The surface we are looking at belongs to the transcription elongation factor GreAB from Pseudomonadota. Several strands and a short stretch of helix form a largely hydrophobic patch, bordered by an acidic loop and a lysine-bearing segment. Every structure and outcome here is computed, not measured.

The target sequence: MSERPAIYVLDHDFDRLSAMLEKQPNGNATAEALLQELDRATLVETENLPAGTVTMNSLVHFKNEGNDAEYKLRLVYPRQPEADEEHVSVLAPAGAALLGLRVGDRIDWPLAGKKKLSLKIIHVTHVN

The starting minibinder, 64 residues long: MSLKEYSSLFQKYMIIAENPEQAFQLLLRAYAGRRPSKKDEREARRLFRSLMKKFYPEYFKENQ

The binder's first helix lays Ile15 and Ile16 on the patch, while its Gln11, Lys12 and Tyr13 make hydrogen bonds nearby. In the following loop, Glu18 reaches target Ser89. The second helix meets the acidic loop, and binder residues 55 to 59 lie along target Ala112 to Lys115. Each variant is compared with the reference, meaning the best design so far.

## Variant 1

With Y13V+E18R, predicted affinity decreases sharply. In the reference, binder Tyr13 hydrogen-bonds to target Glu85, and binder Glu18 to target Ser89. The variant has no reliable bound structure. Valine cannot make the first bond and arginine reverses the charge at the second, so either could be responsible.

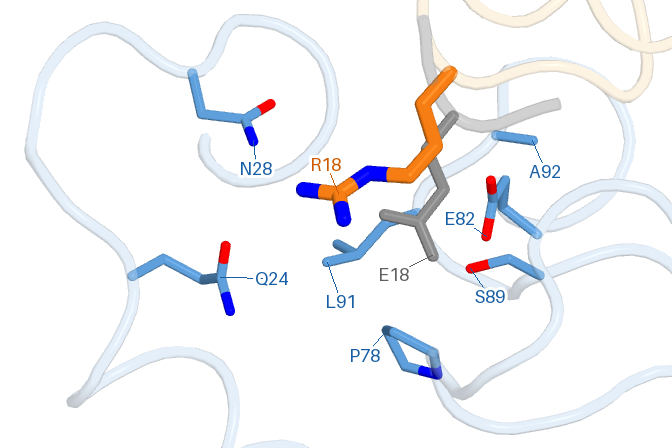
E18R near target Pro78, Ser89 and Leu91, with the old side chain gray, the new one orange and target residues blue. Throughout, dashed lines are the polar contacts of just the one model drawn; only those that persist from model to model count as bonds in the text.

## Variant 2

Y13F+E58I leaves predicted affinity essentially unchanged, and we keep the starting reference. Both binder positions give up hydrogen bonds, but Phe13 still rests against target Glu85, and Ile58 against target Ala112 and Gly113. Those two bonds may be dispensable as long as the packing survives.

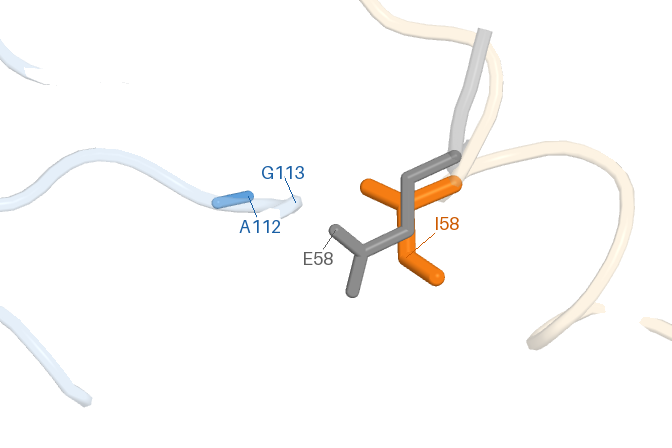
E58I beside target Ala112 and Gly113.

## Variant 3

I15T+E18W brings a large decrease in predicted affinity. The binder can no longer be placed with confidence, so we reason from the old contacts. Threonine puts a hydroxyl where binder Ile15 meets the nonpolar target residues Ala94 and Leu117, while tryptophan replaces the carboxylate that bonds to target Ser89.

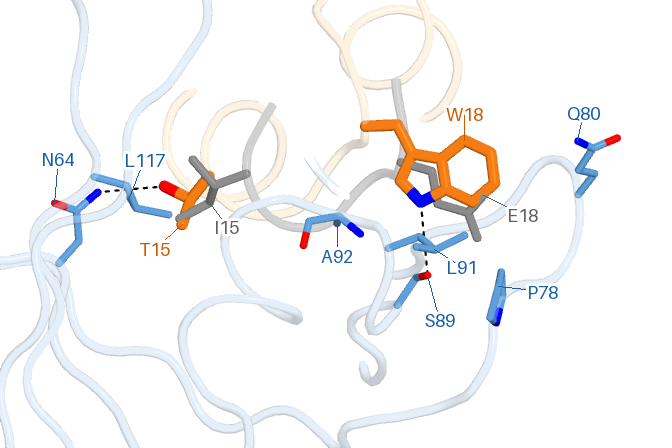
I15T+E18W with target Ser89, Leu91 and Leu117.

## Variant 4

Predicted affinity decreases with I15L+Y56L. Binder Leu15 keeps the backbone hydrogen bond to target Ala94 but no longer packs against that residue, and binder Leu56 only grazes target Lys115. Binder Ile16 also loses target Leu73. Both replacements are hydrophobic, which suggests that shape matters too.

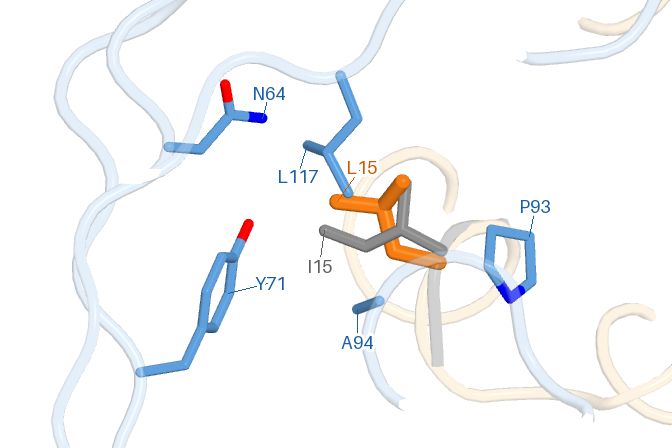
I15L among target Tyr71, Ala94 and Leu117.

## Variant 5

For M1Q+N63H, predicted affinity increases, and this becomes the reference. Neither position holds a steady contact with the target, before or after. Elsewhere, binder Ile15 gains target Leu111, while binder Tyr13 and Glu58 lose some packing. These contacts do not clearly explain the gain.

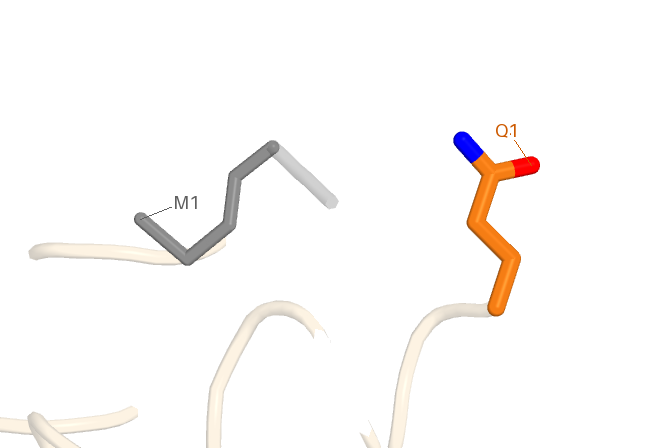
M1Q, with the old binder laid onto the new pose and no target residue near enough to draw.

## Variant 6

I16M+A17G decreases predicted affinity. Binder Ile16 touches target Leu73, Glu85 and Val88, whereas methionine misses Val88. Binder Lys12 also loses its hydrogen bond to the backbone of target Glu85. Position 17 hardly reaches the target either way, although glycine may loosen the loop.

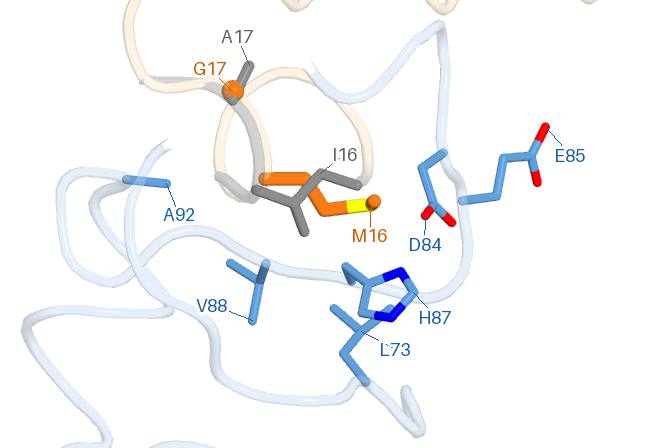
I16M+A17G near target Leu73, Val88 and Ala92.

## Variant 7

With K12W+Y56E, predicted affinity decreases steeply, and no dependable complex emerges. Binder Lys12 normally lies along target Tyr71 and bonds to the acidic loop, a double role that tryptophan probably cannot fill. Glutamate also removes the binder ring that rests on target Ala112 and Lys115.

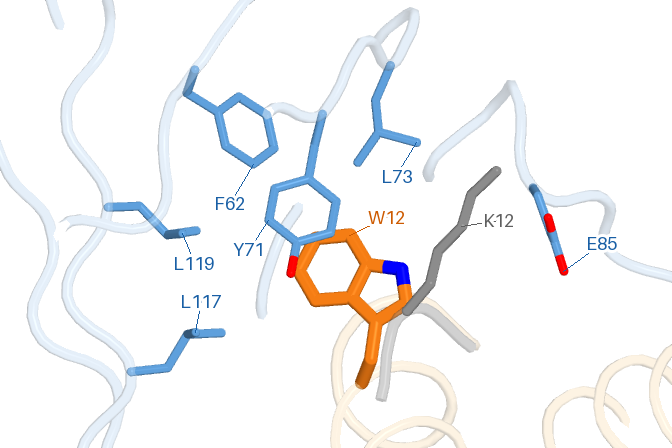
K12W near target Tyr71, Leu73 and Glu85.

## Variant 8

The pair I16M+L27F gives a decrease in predicted affinity. Binder Met16 retains only target Leu73, and position 27 makes no lasting contact. The first helix gains some packing and a salt bridge, but loses hydrogen bonds to target Glu85 and Ala94. Branched isoleucine may seat this helix better than flexible methionine does.

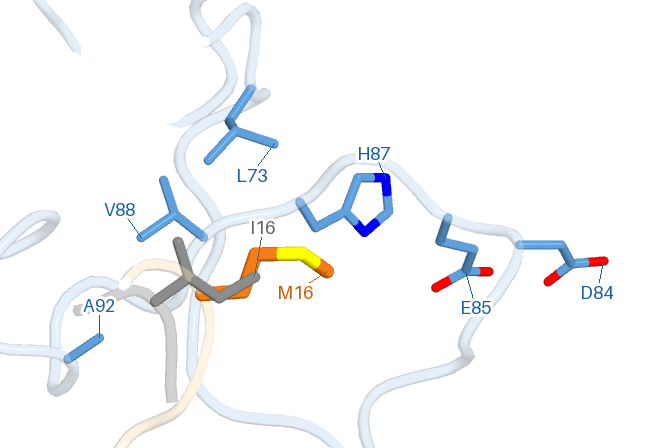
I16M among target Leu73, Glu85 and Val88.

## Variant 9

Q11T+E18Q decreases predicted affinity greatly. There is no trustworthy structure to inspect. Glutamine keeps roughly the shape of binder Glu18 without its charge, which could weaken the bond to target Ser89. Threonine, meanwhile, may be too short to reach target Asn67 as binder Gln11 does.

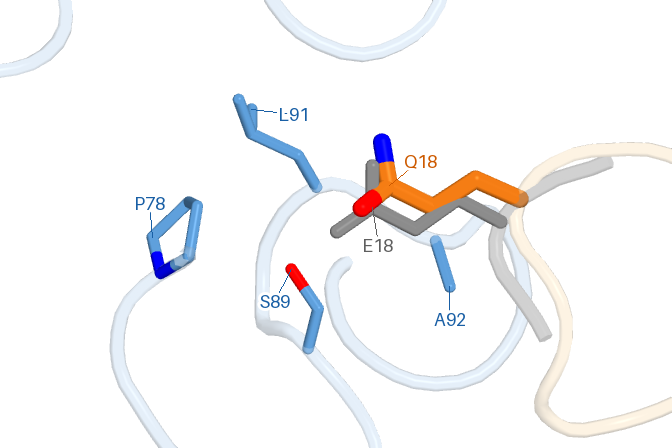
E18Q beside target Pro78, Ser89 and Leu91.

## Variant 10

Predicted affinity decreases sharply for Q11K+E18L. Binder Leu18 still touches target Leu91, but loses Pro78 and the hydrogen bond to Ser89. Binder Lys11 merely brushes target Asn67. Two hydrogen bonds disappear together, and the remaining hydrophobic contact apparently cannot compensate.

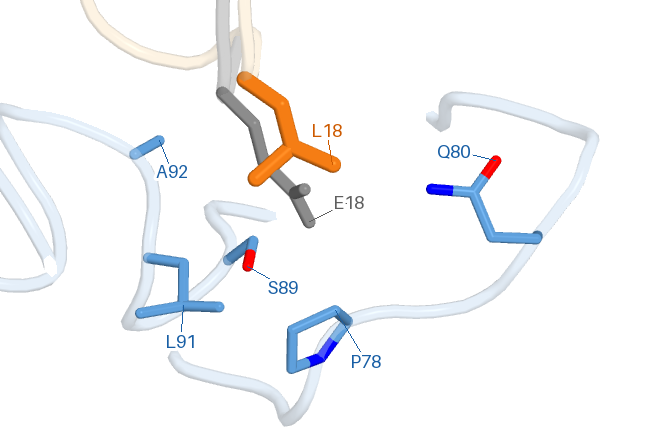
E18L with target Pro78, Ser89 and Leu91.

## Variant 11

Combining I15W+I16M decreases predicted affinity. Binder Trp15 reaches target Phe62 and Tyr71 but gives up Leu111, and binder Met16 again misses target Val88. Binder Gln11 and Lys12 both lose hydrogen bonds, although Lys12 gains a salt bridge. The large ring may win its contacts by displacing its neighbours.

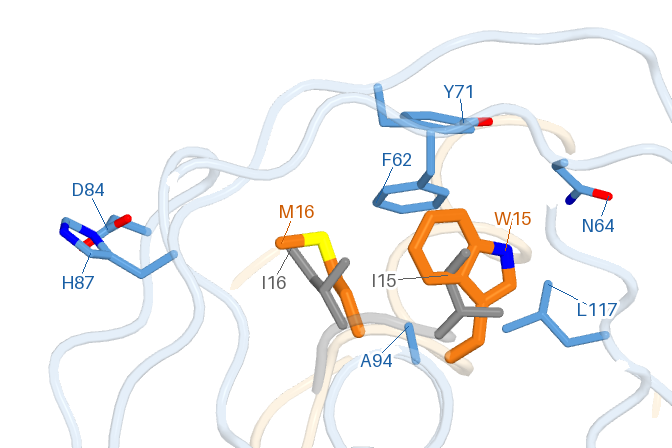
I15W+I16M near target Phe62, Tyr71 and Leu117.

## Variant 12

With I15W+F55D, predicted affinity also decreases. Binder Trp15 picks up target Asn64 and Tyr71 but stops packing against Ala94, and binder Gln11 again releases target Asn67. Binder Asp55 loses the backbone hydrogen bond to target Lys115, perhaps because phenylalanine helps position that backbone.

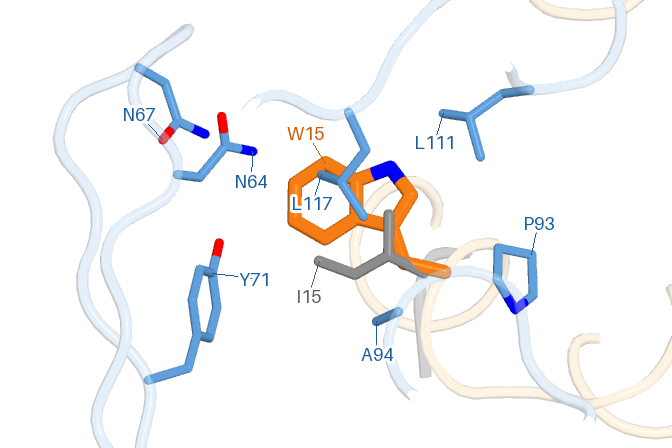
I15W among target Asn64, Asn67, Tyr71 and Ala94.

## Variant 13

L26F+R49M increases predicted affinity, and both mutations join the reference. Binder Phe26 covers target Ala83 and Asp84, as leucine does, and extends to Glu85. That glutamate also gains a salt bridge with binder Lys12 and packing from binder Tyr13, while binder Ile15 adds target Tyr71. Position 49 has no steady target contact, so the broader ring is the likelier cause, though it is not tested alone.

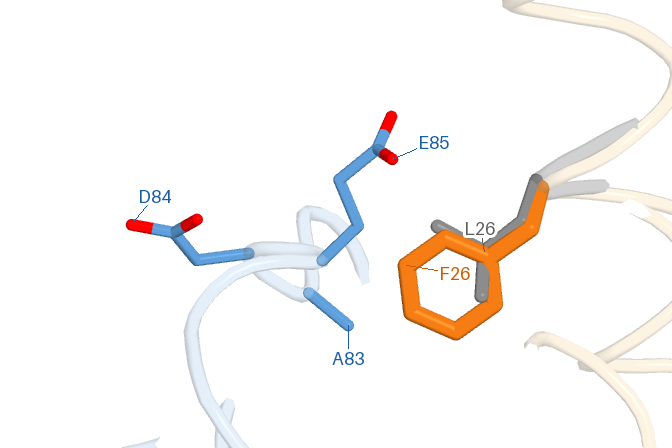
L26F beside target Ala83, Asp84 and Glu85.

## Variant 14

Predicted affinity increases with L9I+F60V, and we carry both forward. Binder position 9 only skims target Glu85 with either side chain, and position 60 stays off the interface. The contacts offer no explanation.

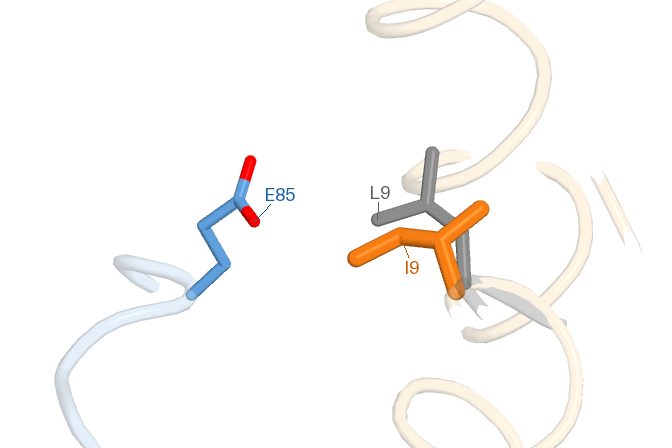
L9I near target Glu85.

## Variant 15

F26D+E62R produces a large decrease in predicted affinity. Binder Asp26 loses hold of the acidic loop, plausibly through charge repulsion and the loss of the ring. Target Glu85 also loses its bonds to binder Lys12 and Tyr13, and the lysine pairs with target Glu86 instead. Position 62 gives up only a glancing contact, making it the less likely cause.

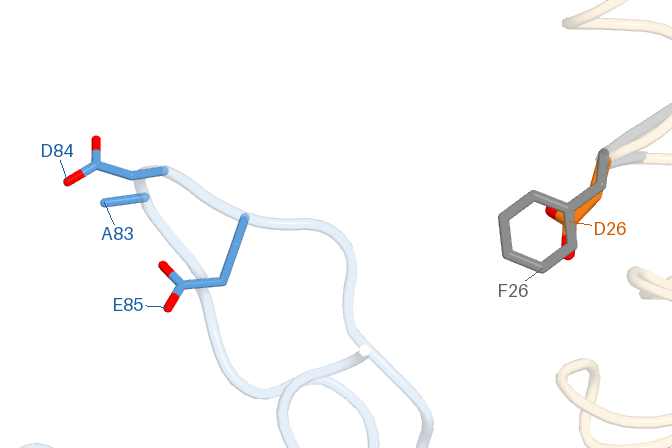
F26D with target Ala83, Asp84 and Glu85.

## Variant 16

With I15W+F26Y, predicted affinity decreases steeply. Binder Trp15 trades packing against target Ala94 and Leu111 for Asn64, and binder Gln11 loses its bond to target Asn67, as in every Trp15 variant. Binder Tyr26 keeps the same partners as phenylalanine. Its hydroxyl might carry a cost, but the contacts do not explain why the decrease is so large.

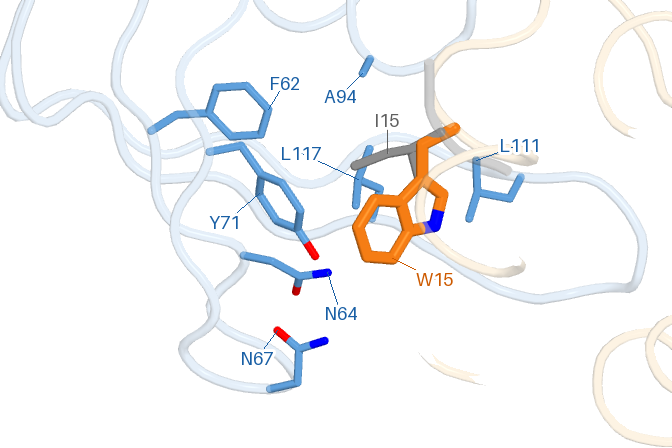
I15W near target Asn64, Asn67, Ala94 and Leu111.

## The design and its target

The best design is variant 14, carrying M1Q+L9I+L26F+R49M+F60V+N63H, with a predicted affinity far above that of the start.

Its sequence: QSLKEYSSIFQKYMIIAENPEQAFQFLLRAYAGRRPSKKDEREARRLFMSLMKKFYPEYVKEHQ

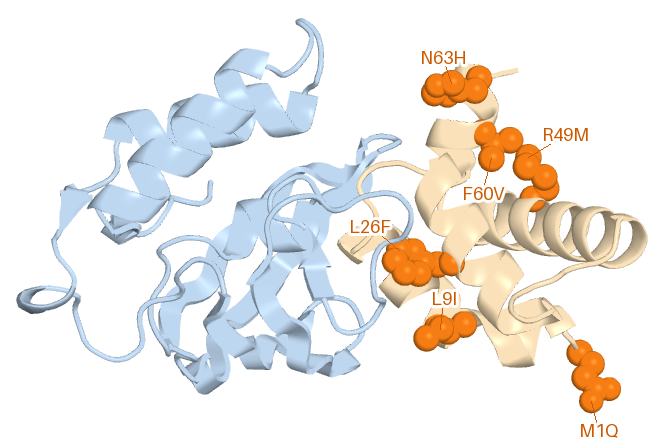
The whole final complex, with the target pale blue, the binder pale orange and side chains that differ from the start as orange spheres.

So what does this target want? On the hydrophobic patch, the predictions favor compact, branched side chains: binder Ile15 against target Tyr71, Ala94, Leu111 and Leu117, and binder Ile16 against target Val88. Around them, they favor keeping binder Gln11 bonded to target Asn67, and binder Glu18 to target Ser89. Every variant that replaces Glu18 suffers a large predicted loss, though always alongside a second mutation.

At the acidic loop, the favored arrangement gathers binder Phe26, Lys12 and an aromatic residue at 13 around target Glu85. The final model also pairs binder Arg29 with target Glu82. Beside target Lys115, it retains binder Phe55 and Tyr56, while position 58 appears more tolerant.

Because the mutations come in pairs, these individual preferences remain inferences. With that caution, the predictions argue against tryptophan, leucine or threonine at binder position 15, methionine at 16, and acidic side chains in place of the rings at 26, 55 and 56. They favor added packing that leaves the surrounding hydrogen bonds intact.